Fitting an antibody Fv to a MoaD/ThiS family protein

The surface this antibody covers is a patch of hydrophobic strand residues, bordered by lysine-bearing loops and a charged stretch of helix. It belongs to a MoaD/ThiS family protein from a Thorarchaeota archaeon.

Target: MSASSLGEAMSEIIRKQMIRRVIVEEAKTVAELLAELEISMDHIVLVDGKKVSSDFVLRMEDNVVVLPKIAGG

Starting Fv: VH: QVQLVQSGAEVKKPGASVKVSCKGSGYTSDYYIYHWVRQAPGQRLEWIGEIIVVILMLRYNQKFKGRVTLTVDISASTAYMELSSLRSEDTAVYYCARQDIGDDYLEIWGQGTLVTVSS VL: DVVMTQSPLSLPVTPGEPASISCRSSQSAVYDKSNTRLNWYLQKPGQSPQLLIYGVSNRASGVPDRFSGSGSGTDFTLKISRVEAEDVGVYYCMQSVYLPETFGQGTKVEIK

Backbone model:
């Protein structure tokens, strides 16, 4: 396995490990959630598959997924 | 210069299935949402469903529940829509469209695939 | 389903004159404080749809500034300040807040 191919495989594994499905125990904003998880604002947050802004209020029954933002795209 | 190239036109009998492919050119990624939209002759555009690739979340128009299957082959940069139990009213041009997960719009569309269901 | 209602459905226009297309949504297209998920597409004769306007008023890349969008909540408007021959086709509004995502009936713009 080439060093380049191994590096690409490791990057994909790390990125996928950074994807989090989150259960919110009480209403809070996206910004509050990211701070609680010690995640910088360079993430994308989805509610039921739709991107939401940092001031969006999350609720207990929302299907929340936190994704790392991909540079350049 | 991203393009979506769809499979060719199909003629089917009622009760059959059709599987339409949608291949993207350029850089592969799983941060895309593939949508499927159809247009019957002289009618408005009708949303069929979507697949959010990175999390494999599928959403369907309830009108098609039980008849539509959306899949994606990430390594081939290809999305698929399969529609089963075809009826004459399913005759339409079927479009795929791709959305970047960070966007709120469908910027890149395939050329369309005519599916004709004749008795 | 959210019903998108366009008016007029047919719009013959003399070249160089303005055109205006309205779109009303049966439910608000506001998704959150910063986002109204109302887009406009043009389908030219024999072509697939192409994005014109997203988020009510933002022009897609390559779209001339003679196209503008406005509105809020449930009432939206697409304007063409000076219609050109290349602008013929069917214009659709689309909401993407509620599932299923839905389109208007289309407004056919043609040169008379």
């Amino acid at each position: 396995m080439s060093a380049s191919s191994l590096g690409e495989a490791m990057s994909e594994i790390i990125r996928k490990q950074m994807i989090r499905r989150v259960i919110v125990e009480e209403a809070k904003t996206v910004a509050e959630l990211l701070a609680e998880l010690e995640i910088s604002m360079d993430h994308i947050v989805l509610v039921d598959g739709k991107k939401v802004s940092s001031d969006f209020v999350l609720r207990m029954e929302d299907n929340v997924v936190v994704l790392p933002k991909i540079a350049g795209g | 210069q991203v393009q979506l190239v769809q499979s060719g036109a199909e003629v089917k009998k009622p009760g059959a299935s059709v599987k339409v492919s949608c291949k993207g050119s350029g850089y592969t990624s799983d941060y895309y949402i593939y949508h499927w939209v159809r247009q019957a002759p002289g009618q408005r555009l009708e949303w069929i469903g979507e697949i959010i690739v990175v999390i494999l979340m599928l959403r369907y128009n309830q009108k098609f529940k039980g008849r539509v299957t959306l899949t994606v082959d990430i390594s081939a940069s290809t999305a698929y829509m399969e529609l089963s139990s075809l009826r004459s009213e399913d005759t339409a041009v079927y479009y795929c469209a791709r959305q970047d997960i960070g966007d709120d719009y469908l910027e890149i569309w395939g050329q369309g695939t005519l599916v004709t269901v004749s008795s | 389903d959210v019903v998108m209602t366009q008016s007029p459905l047919s719009l013959p226009v003399t070249p160089g004159e303005p055109a205006s297309i309205s779109c009303r949504s049966s439910q608000s297209a506001v998704y959150d404080k910063s986002n109204t998920r109302l887009n406009w597409y043009l389908q030219k004769p024999g072509q697939s749809p192409q994005l014109l306007i997203y988020g009510v008023s933002n022009r897609a890349s390559g779209v001339p500034d003679r196209f503008s969008g406005s509105g809020s909540g449930t009432d939206f408007t697409l304007k063409i300040s000076r219609v050109e021959a290349e602008d013929v086709g069917v214009y659709y509004c689309m909401q993407s807040v509620y599932l299923p995502e839905t389109f208007g009936q289309g407004t056919k713009v043609e040169i008379k």

Every structure and binding verdict here comes from computation, not experiment. Antibody residues carry HC or LC for heavy or light chain and are numbered sequentially along each; unprefixed residues are the target's. Each design is built on the template, the best so far, and compared with it.

We begin with HC I55L in CDR-H2, where isoleucine rests on V65 and hydrogen-bonds through its backbone to R21. If this swap goes ahead, the template is predicted to be roughly matched, so it stays. Leucine keeps V65 without the hydrogen bond, suggesting that a similar aliphatic shape suffices.

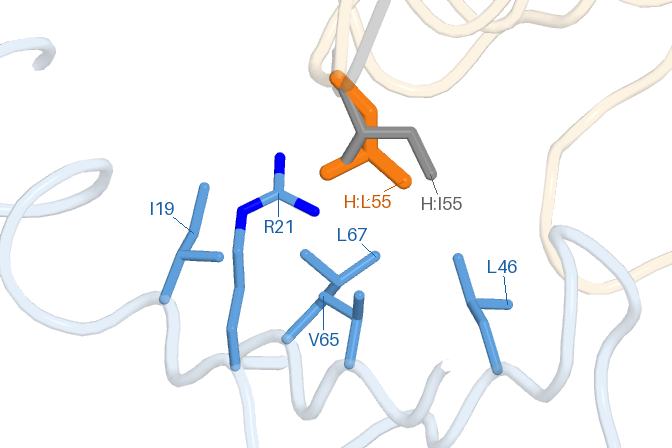
HC I55L, with the old side chain gray, the new one orange, and target residues including R21 and V65 blue. Here and below, any dashes link polar atoms that lie close in one sampled model; the discussion ignores those that don't recur across predictions.

HC Y31R replaces a CDR-H1 tyrosine that lies against I44, L67 and I70 and bonds to the P68 backbone. When it is modelled, the complex is destabilized. Arginine keeps L67 and reaches the P68 and K69 backbones, but that apparently cannot repay the lost I44 and I70 packing.

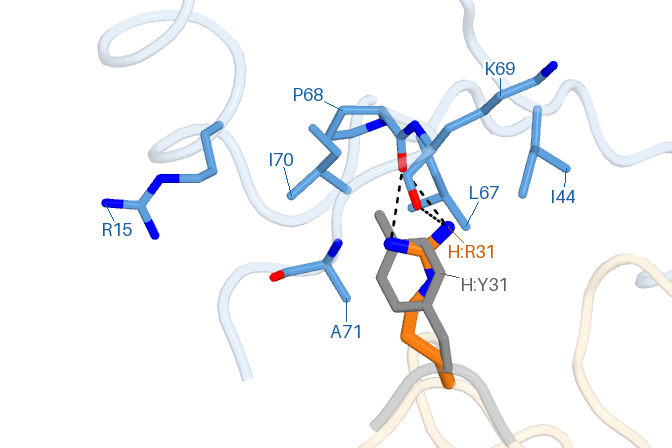
HC Y31R among I44, L67, P68, K69 and I70.

The next design combines HC Y31R with HC V54W, whose valine touches L67, and LC Y31F, whose tyrosine lies on K50 and V52. Predicted affinity is severely compromised. No reliable pose emerges, so the blame cannot be divided.

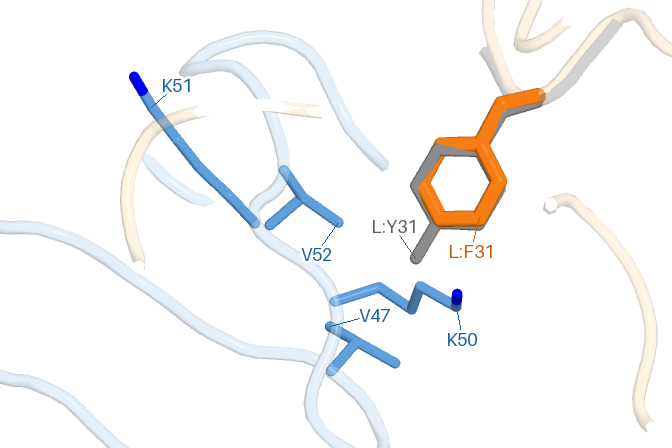
LC Y31F, laid onto the template's pose, near K50 and V52.

HC M57H changes a CDR-H2 methionine that only grazes D48, G49 and N63. This variant's computed binding is far weaker than the template's. It cannot be placed with confidence, a result those faint contacts do not explain.

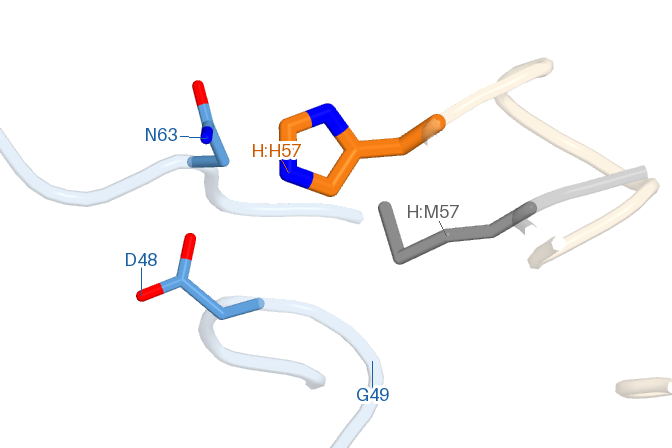
HC M57H with D48, G49 and N63.

LC Y31W enlarges the CDR-L1 ring that covers K50 and V52. With this swap, the template is predicted to be outperformed, and the design takes its place. Tryptophan adds V47 and a hydrogen bond to the K51 backbone, so its broader ring and NH probably suit this loop. Nearby, LC R37 loses both its K51 bond and its like-charge approach to K50, while the backbone bond to K50 passes from LC S96 to LC V97.

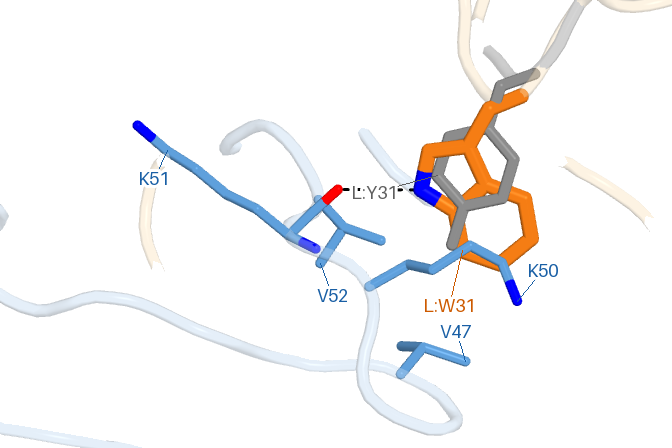
LC Y31W beside V47, K50, K51 and V52.

LC D32N neutralizes an aspartate that now touches F56 and bonds to the side chain and backbone of S53. Once modelled, the complex is less stable. Asparagine keeps F56 but neither bond, which suggests that S53 prefers a carboxylate's two acceptor oxygens.

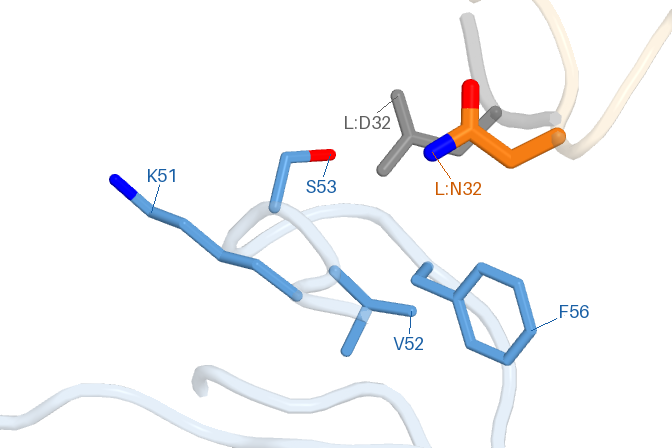
LC D32N next to S53 and F56.

HC E50W replaces a CDR-H2 glutamate that has no lasting contact with the target. Predicted affinity is improved, making this the template. The indole settles against G49, where the absence of a side chain likely lets a flat ring approach the backbone. HC R59 loses its D48 backbone bond but also its unfavorable closeness to K50, and HC V54 leaves L67.

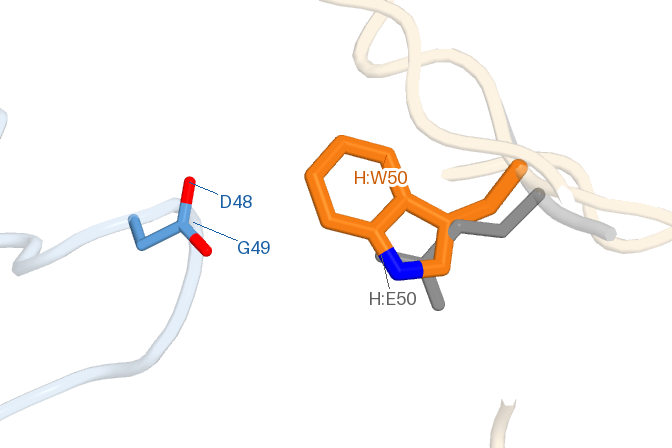
HC E50W by D48 and G49.

HC Y31L removes the ring that, in this template, contacts R15, L67, P68 and I70. This variant is expected to bind more weakly. Leucine holds no steady contact, so hydrophobicity alone seems insufficient.

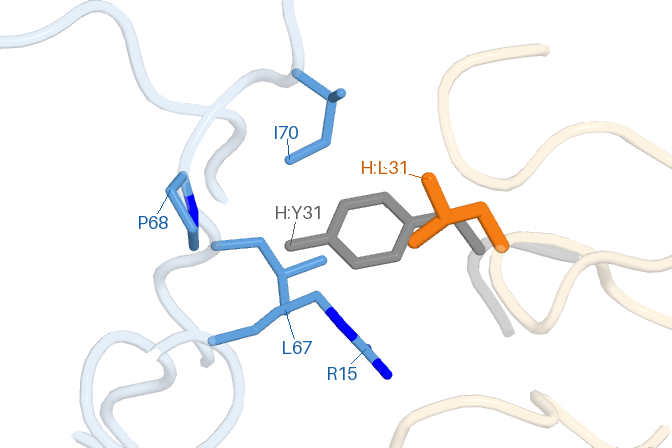
HC Y31L with R15, L67, P68 and I70.

Three conservative swaps come together: HC I101L, LC D32E and LC S96T. The isoleucine sits on L46 and L67, the aspartate bonds to S53 near the like charge of D55, and the serine brushes K50. If all three go in, predicted binding about equals the template's, which is retained. Leucine and threonine reproduce the old contacts, while glutamate keeps the S53 bonds and adds packing on V52, S53 and F56 with no evident net gain.

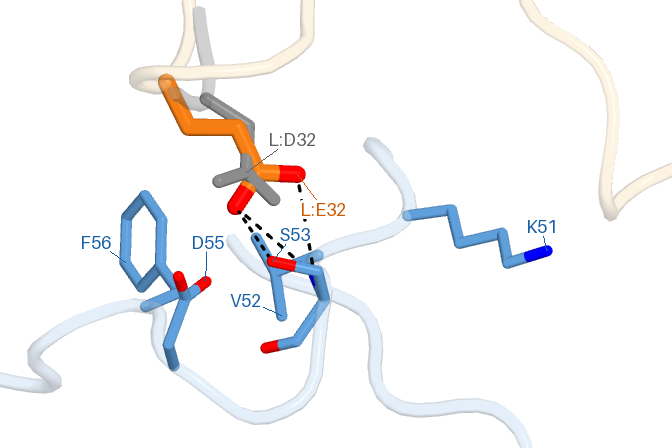
LC D32E alongside V52, S53, D55 and F56.

HC I55R puts a positive charge where isoleucine leans on R21 and V65. The modelled complex is greatly destabilized. There is no trustworthy pose to inspect, but arginine plausibly repels R21 and makes a poor partner for V65.

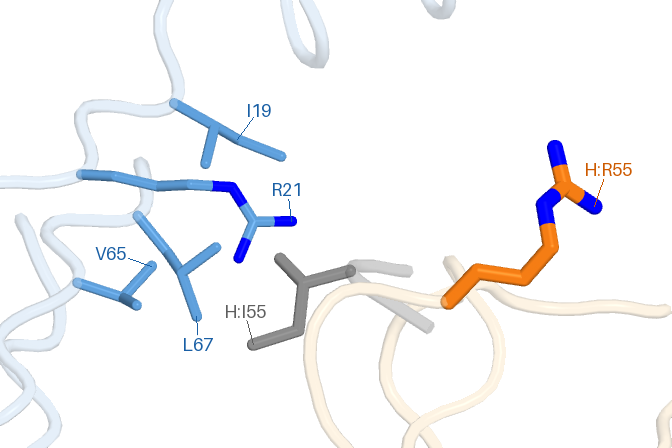
HC I55R, laid onto the template's pose, near R21 and V65.

HC Y31S trims the tyrosine spanning R15, L67, P68 and I70 to a small polar group. Computed affinity is compromised. Serine manages a hydrogen bond to R15 but is presumably too short to cover the hydrophobic patch.

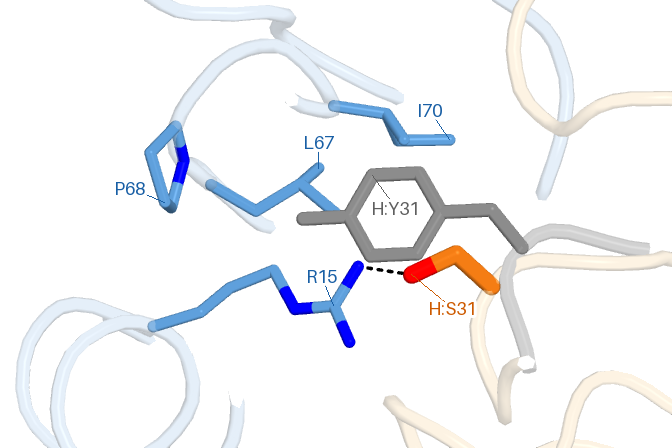
HC Y31S amid R15, L67, P68 and I70.

HC I52F sets a ring where a CDR-H2 isoleucine meets G49. Here predicted binding is far weaker than the template's. Phenylalanine contacts L46 instead, and HC Y31 loses L67 and its P68 bond, as though the extra bulk displaces the neighboring loop.

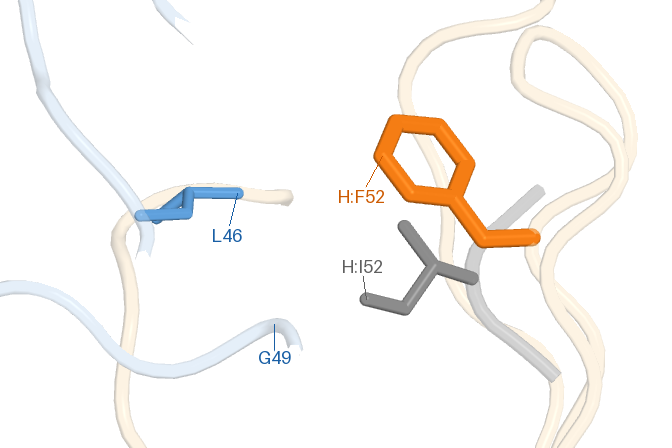
HC I52F with L46 and G49.

HC I55L returns, joined by HC G102E and LC S34G. The isoleucine contacts R21 and V65, the CDR-H3 glycine skims K51, and the serine has no steady partner. With these swaps, the template is expected to be surpassed, and all three carry forward. Leucine touches I19 and V65 and keeps the R21 bond, while LC G34 makes no steady contact. Glutamate lies against I44 and forms salt bridges with K51 and K69. That pairing is a tempting explanation, since HC I55L alone was neutral earlier, but no design isolates it.

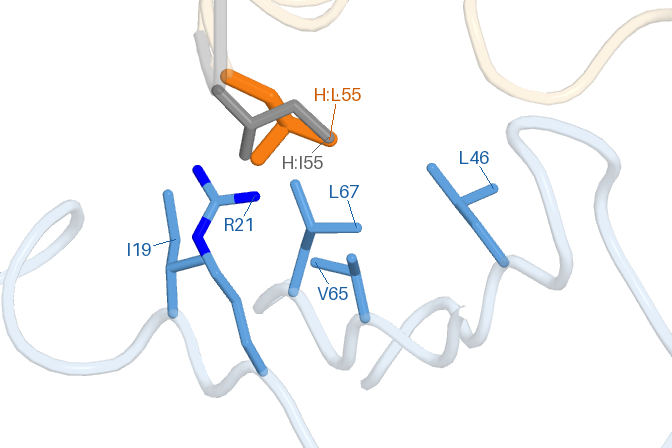
HC I55L among I19, R21 and V65.

Another design joins HC D30E, LC W31Q and LC S96Q. The aspartate pairs with R15 and K16, the tryptophan covers V47, K50, V52 and F56, and the serine lightly meets K50. When modelled, the complex loses stability. Glutamate keeps both salt bridges and LC Q96 gains a backbone bond to K50, whereas LC Q31 retains only the K51 bond. Lost aromatic packing is the likeliest cause, though the swaps are not separated.

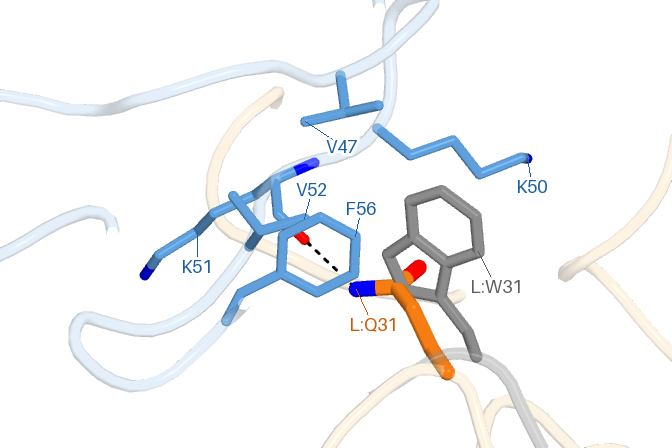
LC W31Q beside V47, K50, V52 and F56.

HC Y31V shortens the residue now nestled among R15, I44, L67, P68 and I70. Predicted affinity is reduced. Valine scarcely reaches E12, R15 and I70, and HC D30 loses its R15 salt bridge, so the ring may also steady its neighbor.

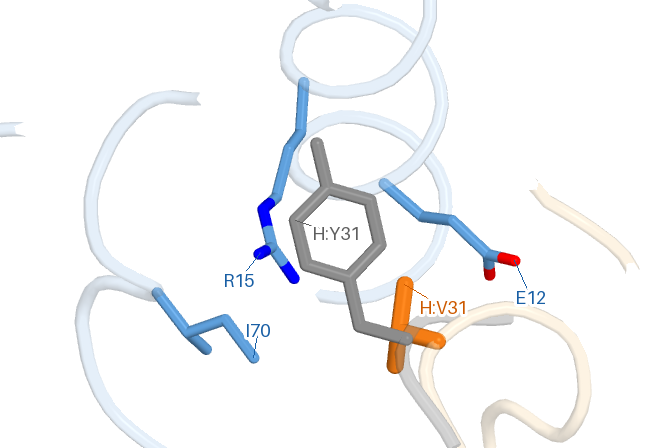
HC Y31V near E12, R15 and I70, with the old binder laid onto the new pose.

HC Y31I alters that same tyrosine, together with LC D32W, at the aspartate holding S53, and LC K33H, at a lysine grazing D55. This variant's computed binding is far weaker than the template's. Isoleucine keeps only R15 and I70. Tryptophan spreads over V52, S53, D55 and F56 without the S53 bonds, histidine still just grazes D55, and HC E102 loses its K69 bridge. Several losses probably add up.

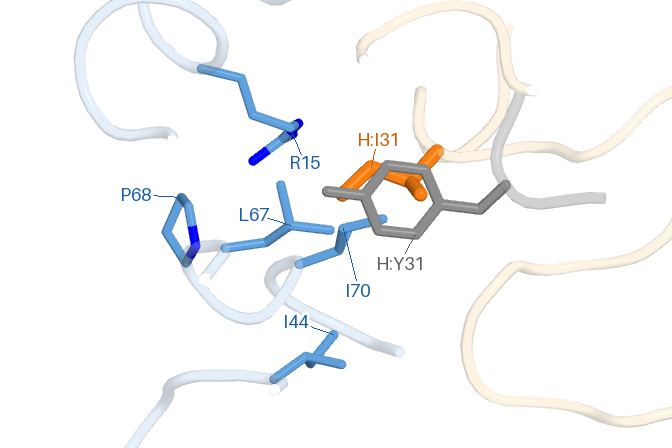
HC Y31I with R15, I44, L67, P68 and I70.

The best design overall carries HC E50W, HC I55L, HC G102E, LC Y31W and LC S34G. It is predicted to bind far better than the starting Fv, with a confidently modelled interface.

Final Fv: VH: QVQLVQSGAEVKKPGASVKVSCKGSGYTSDYYIYHWVRQAPGQRLEWIGWIIVVLLMLRYNQKFKGRVTLTVDISASTAYMELSSLRSEDTAVYYCARQDIEDDYLEIWGQGTLVTVSS VL: DVVMTQSPLSLPVTPGEPASISCRSSQSAVWDKGNTRLNWYLQKPGQSPQLLIYGVSNRASGVPDRFSGSGSGTDFTLKISRVEAEDVGVYYCMQSVYLPETFGQGTKVEIK

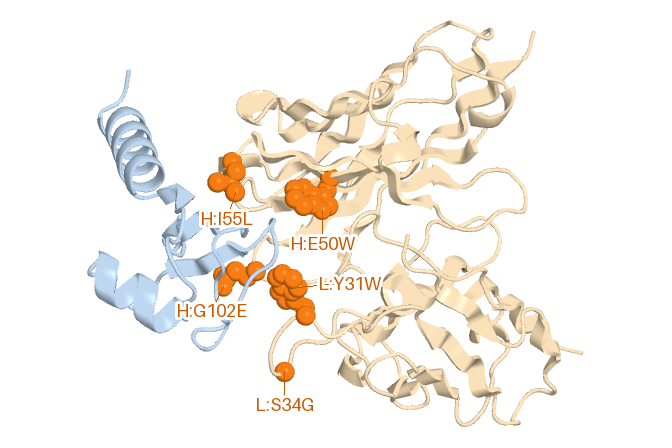
The whole final complex, target pale blue and binder pale orange, with side chains changed from the start as orange spheres.

The predictions favor an aromatic anchor on each chain: tyrosine at HC 31, covering I44, L67 and I70 while bonding to P68, and tryptophan at LC 31, across V47, K50, V52 and F56. They also favor tryptophan at HC 50 against G49, and accept isoleucine or leucine at HC 55 and HC 101, over V65 and L46. Around these, acids appear to suit the polar rim: HC 30 for R15 and K16, LC 32 for S53, and, with its own contribution untested, HC 102 for K51 and K69. They argue against trading either anchor for a nonaromatic side chain, neutralizing LC 32, or introducing arginine at HC 55, phenylalanine at HC 52 or histidine at HC 57.